The binder covers a patch of strands, helical turns and loops on a peptidase A2 domain-containing protein from Solanoideae. This surface mixes hydrophobic side chains with acidic and basic ones.

Target sequence: MVDFPREVDTPHVQLDIYSSKWDKSVQVIALMDTGAASTILNAAVIPDDKWISHFQNSSTPSKEILTTKLITKHPFVIKFFPGLQFRTKLLGSAVPGRDLIIGFDIYTKLMDRLERE

Starting antibody Fv: VH: DVQLQESGPSLVKPSQTLSLTCSVTGDSVTNQWWSWIRKFPGNRLEYMGYVGHGDETYYNPSLKSRISITRDTSKNQYYLDLNSVTTEDTATYYCANGRLDYWGQGTLVTVSA VL: DIVLTQSPATLSVTPGNSVSLSCRASQSISEALHWYQQKSHESPRLLIKYASFLESGIPSRFRGRGRGTRFRLSINSVETEDFGMYFCQQSESLPYTFGGGTKLEIK

All structures and binding effects here come from computation rather than measurement. Binder residues carry the prefix HC (heavy chain) or LC (light chain), and unprefixed residues belong to the target. Numbering runs sequentially along each chain, not by an antibody scheme.

## Candidate 1

Is HC G98A predicted to be beneficial, detrimental or neutral?

Strongly beneficial. The starting Fv has no reliable modelled placement, whereas this candidate settles onto the target. HC A98 makes no lasting contact itself, so the gain may come from stiffening CDR-H3, alanine being less flexible than glycine. This becomes the working design.

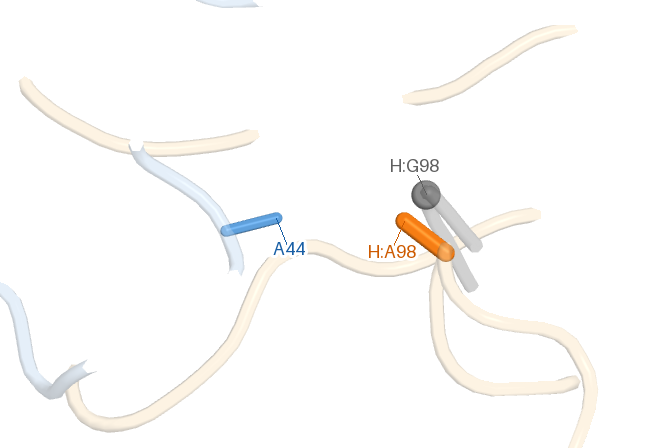
HC G98A near A44, with the old side chain gray, the new one orange and the target blue. Each close-up shows one of several predicted models, with close polar atoms joined by dashes; the discussion ignores those that don't recur across predictions.

## Candidate 2

Would HC H53Y be a step backward for predicted binding?

No, more like standing still. In CDR-H2, both rings rest against D48 and L70. Tyrosine gives up histidine's hydrogen bond to D48 but reaches W51, apparently an even trade. The mutation is not kept.

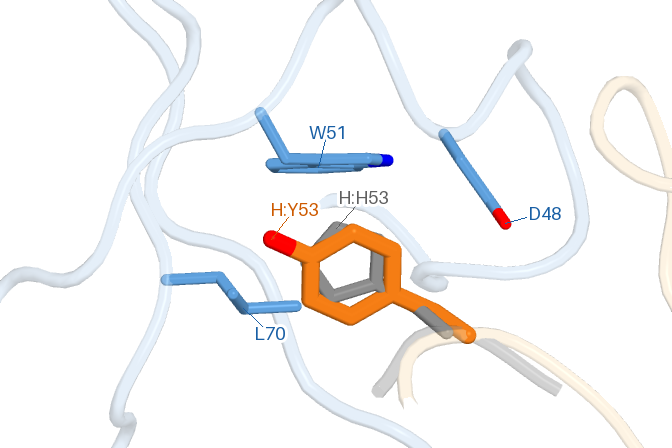
HC H53Y beside D48, W51 and L70.

## Candidate 3

Relative to the working design, should HC H53F + HC R99S raise or lower predicted binding?

Lower it sharply, leaving no dependable pose. Phenylalanine cannot make histidine's hydrogen bond to D48. In CDR-H3, serine removes an arginine that forms a salt bridge with D99 and a hydrogen bond to the Q27 backbone. Either loss could matter, and both mutations are dropped.

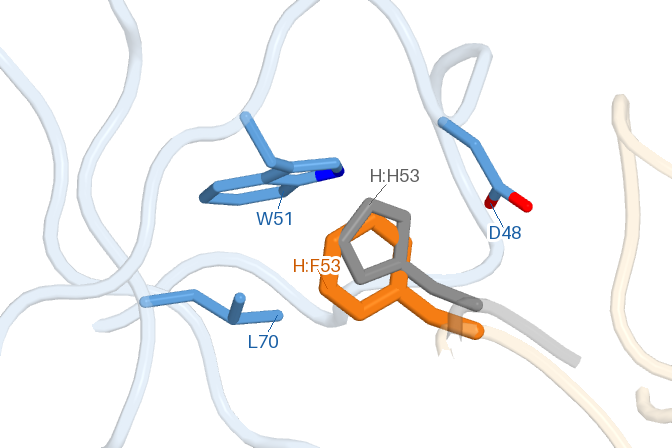
HC H53F with D48, W51 and L70.

## Candidate 4

Which label fits the prediction for HC H53K + HC R99Y: beneficial, detrimental or neutral?

Severely detrimental. The binder's placement again becomes uncertain. Lysine could in principle pair with D48, but lacks the ring that lies against L70, while tyrosine has no positive charge for D99. Losing HC R99 is a plausible shared cause, though never tested alone. The working design stands.

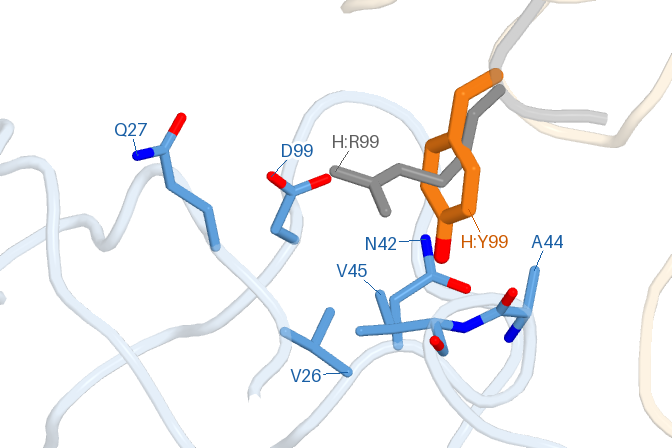
HC R99Y laid onto the earlier design's pose, near Q27, V45 and D99.

## Candidate 5

Would LC E31T + LC A32L + LC S91T + LC Y96W set the binder back?

No, it is a predicted step forward. In CDR-L1, LC T31 keeps the hydrogen bond to H12, and LC L32 presses against R98, which alanine only grazes. In CDR-L3, faint contacts with P96 and G97 give way to an LC T91 hydrogen bond to the G97 backbone and LC W96 packing against V95 and G97.

LC Y50 also gains contacts with D99, although some others go, including the bond from HC R99 to Q27. Bulkier side chains seem to fit the V95–D99 loop better, and all four mutations are carried forward.

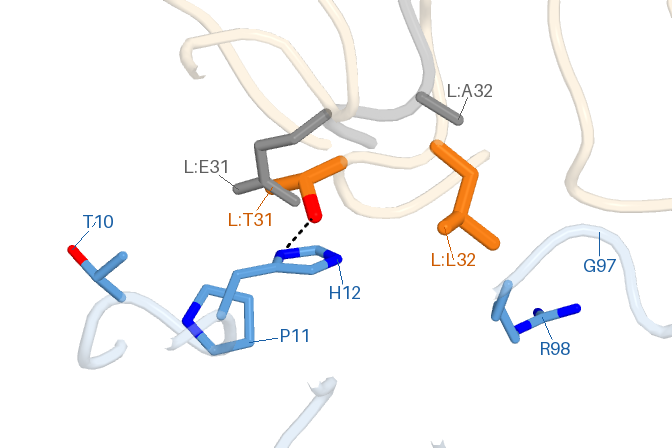
LC E31T + LC A32L near H12, G97 and R98.

## Candidate 6

Would HC Q32H + HC G54E be expected to raise or lower binding?

Raise it, most likely. Direct contacts explain little: HC position 32 has no steady partner before or after, and HC E54 merely brushes D48 where glycine touches nothing. A small shift in pose may help, since HC T30 now meets D48, LC S28 hydrogen-bonds to E7, and LC R67 forms a salt bridge with D9. Both mutations join the working design.

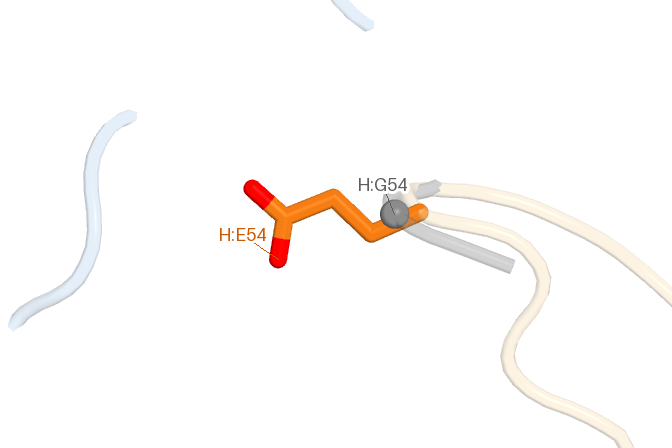
HC G54E, with no target residue close enough to draw.

## Candidate 7

Beneficial, detrimental or neutral: what is expected of LC S28K + LC K49M?

Detrimental to modelled binding. LC K28 loses serine's hydrogen bond to E7 and finds no partner, so an opposite charge nearby does not guarantee a salt bridge. In the framework, LC M49 loses lysine's light touch on I29. Neither mutation is kept.

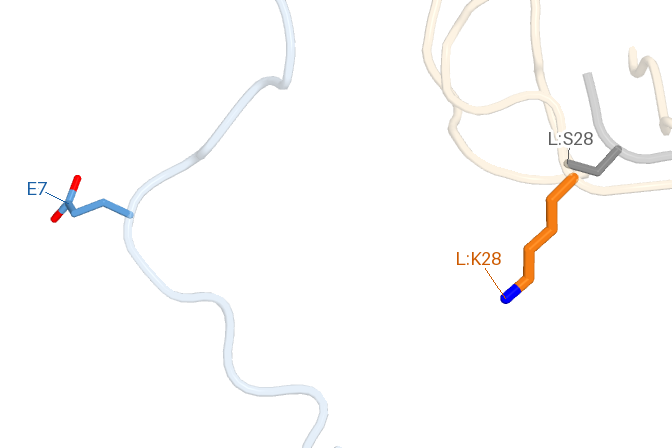
LC S28K beside E7.

## Candidate 8

Would HC R99K + LC Y50R be a step backward?

Yes, predicted binding worsens greatly, and no convincing pose remains. Lysine keeps the charge of HC R99 but may not reproduce its geometry against D99. In CDR-L2, arginine replaces a tyrosine that lies against H12, I29 and R98 and hydrogen-bonds to D99, and it may be repelled by R98. The two effects cannot be separated, and both mutations are discarded.

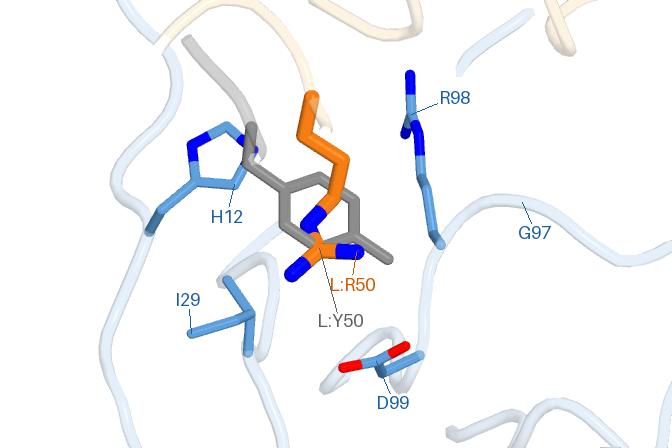
LC Y50R among H12, I29, R98 and D99.

## Candidate 9

Compared with the working design, is HC E56I + LC L32A + LC T91S + LC W96Y expected to raise or lower binding?

Lower it, most likely. HC I56 trades a salt bridge with K69 for a glancing contact with A94. Among the reversions, LC A32 loosens the contact with R98, LC S91 bonds to the G97 backbone without threonine's packing, and LC Y96 rests on P96 instead of G97. The bonds from HC H53 to D48 and LC S28 to E7 also vanish. Looser packing along the loop may contribute, and the working design is unchanged.

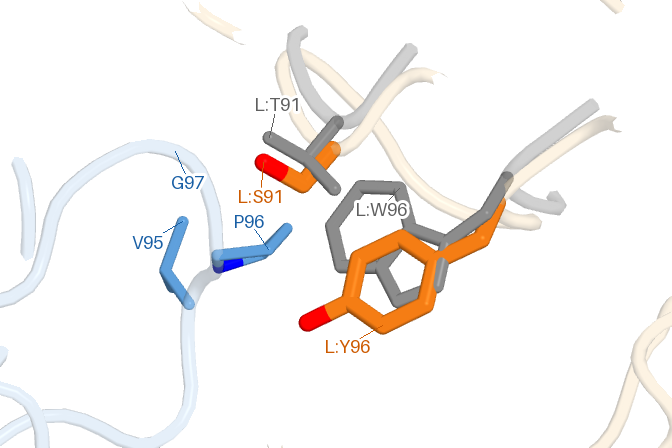
LC T91S + LC W96Y beside V95, P96 and G97.

## Candidate 10

Is the computed effect of HC H53Y + HC E56I beneficial, detrimental or neutral?

Beneficial. HC Y53 keeps histidine's packing against D48 and L70, adds W51, and hydrogen-bonds to the W51 backbone instead of D48. HC I56 gives up the K69 salt bridge to sit against A94. Meanwhile, HC Y50 bonds to the A94 backbone, HC E54 bonds to S53, and HC A98 meets P96.

Each mutation appears earlier without a gain, so the benefit probably depends on their pairing or on the surrounding residues. Both enter the working design.

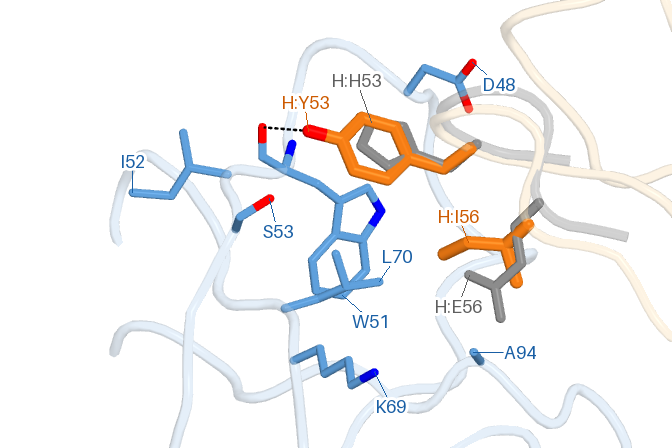
HC H53Y + HC E56I with D48, W51, K69, L70 and A94.

## Candidate 11

Would HC H32M + LC Y50Q move the binder backward?

Yes, modelled binding worsens. LC Q50 retains I29 but loses tyrosine's packing against R98 and its hydrogen bonds to D99. HC M32 loses only a faint touch on A44, which makes the LC mutation the likelier cause. Both are left behind.

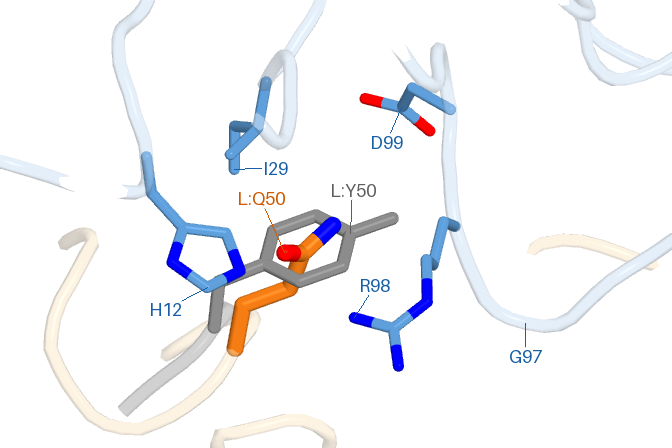
LC Y50Q near I29, R98 and D99.

## Candidate 12

Should LC Y50I raise or lower predicted binding?

Lower it. Isoleucine nestles against H12 and I29, but it lets go of R98 and D99, and its side chain cannot hydrogen-bond. This lone mutation suggests that hydrophobic contact is not enough here. The tyrosine stays.

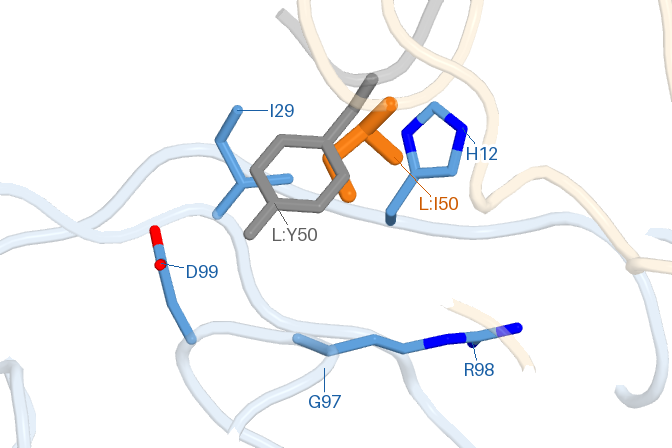
LC Y50I with H12, I29, R98 and D99.

## Candidate 13

Which describes the prediction for HC D101Q + LC S30D: beneficial, detrimental or neutral?

Neutral. HC position 101 has no lasting target contact with either side chain, and LC position 30 goes from none to skimming L31. Both seem peripheral to the interface, and neither mutation is adopted.

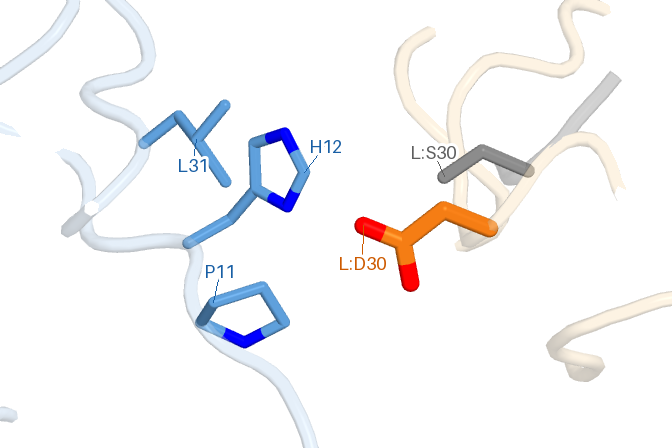
LC S30D near P11, H12 and L31.

## Candidate 14

Would HC Y50V + HC Y53W + HC I56T + LC F53L be a step backward?

Yes, a large one for predicted binding. HC V50 loses tyrosine's bond to the A94 backbone and its contact with P96, while HC T56 leaves A94 altogether. HC W53 spreads onto I52 and S53, and LC L53 still meets H12 and I29. The weakened hold on A94 and P96 is a plausible cause, though hydrogen bonds to S53 and H12 also disappear. None of these mutations is retained.

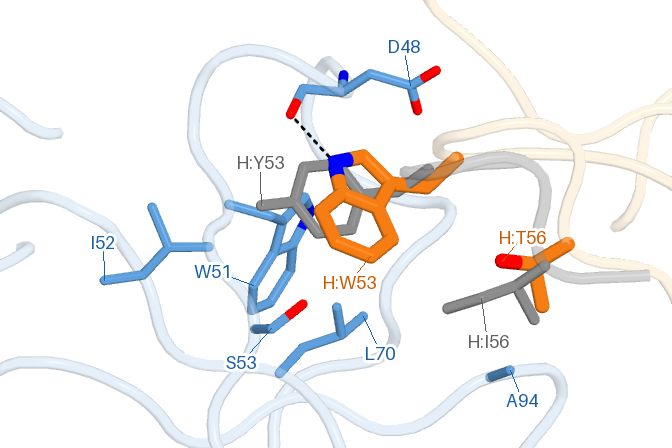
HC Y53W + HC I56T among D48, W51, S53, L70 and A94.

## Candidate 15

Would LC Y50E + LC L94M be expected to raise or lower binding?

Neither; predicted binding stays about level. LC E50 loses tyrosine's bonds to D99 but keeps I29, hydrogen-bonds to H12 and forms a salt bridge with R98, while LC K49 pairs with D99. Unlike glutamine or isoleucine, glutamate thus leaves both charged loop residues engaged, which may explain why it is tolerated. LC M94 touches V95 more lightly than leucine does. The working design remains as it is.

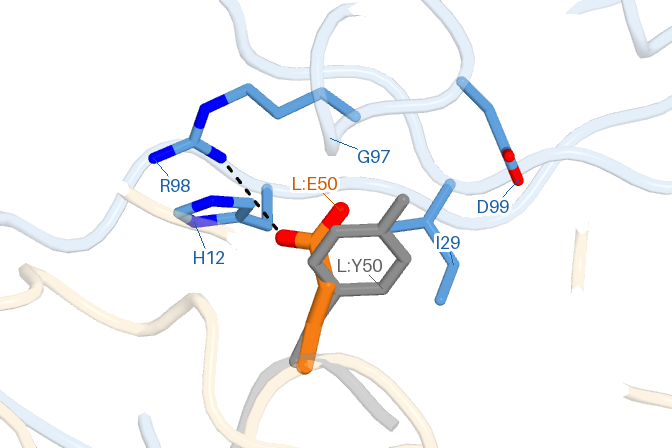
LC Y50E beside H12, I29, R98 and D99.

## What the predictions favor

The best design overall is candidate 10, with far better predicted binding than the start and moderate confidence in its modelled interface. It carries HC Q32H + HC H53Y + HC G54E + HC E56I + HC G98A and LC E31T + LC A32L + LC S91T + LC Y96W.

Final sequence: VH: DVQLQESGPSLVKPSQTLSLTCSVTGDSVTNHWWSWIRKFPGNRLEYMGYVGYEDITYYNPSLKSRISITRDTSKNQYYLDLNSVTTEDTATYYCANARLDYWGQGTLVTVSA VL: DIVLTQSPATLSVTPGNSVSLSCRASQSISTLLHWYQQKSHESPRLLIKYASFLESGIPSRFRGRGRGTRFRLSINSVETEDFGMYFCQQTESLPWTFGGGTKLEIK

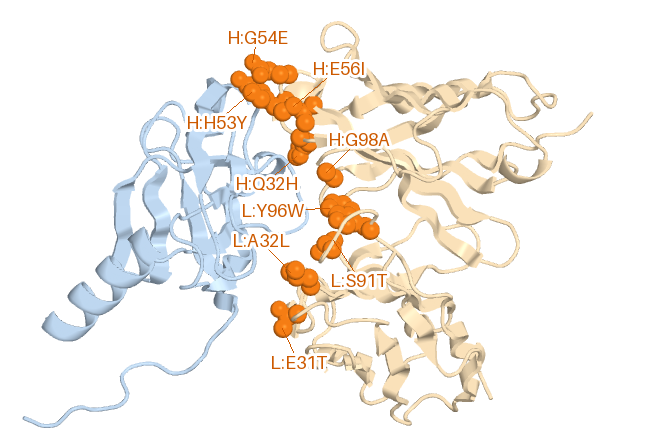
The final complex, with the target pale blue, the binder pale orange and side chains that differ from the start as orange spheres.

The predictions favor gripping the target's A94–D99 loop with both chains. Its uncharged stretch suits hydrophobic packing from HC I56, HC A98, LC L94 and LC W96, with hydroxyl-bearing HC Y50 and LC T91 bonding to its backbone. Its charged end suits complementary partners: HC R99 for D99, and LC E92 for R98, with LC L32 packed alongside. LC position 50 appears to need a side chain that spans I29 and this charged end, as tyrosine or glutamate does.

Around the loop, the favored design sets aromatic HC Y53 against D48, W51 and L70, pairs HC R71 with D48, and covers H12 with LC T31 and LC F53. The predictions argue most directly against glycine at HC 98 and isoleucine at LC 50. From combined mutations, they also caution against replacing HC R99 or shrinking the side chains that enclose the loop.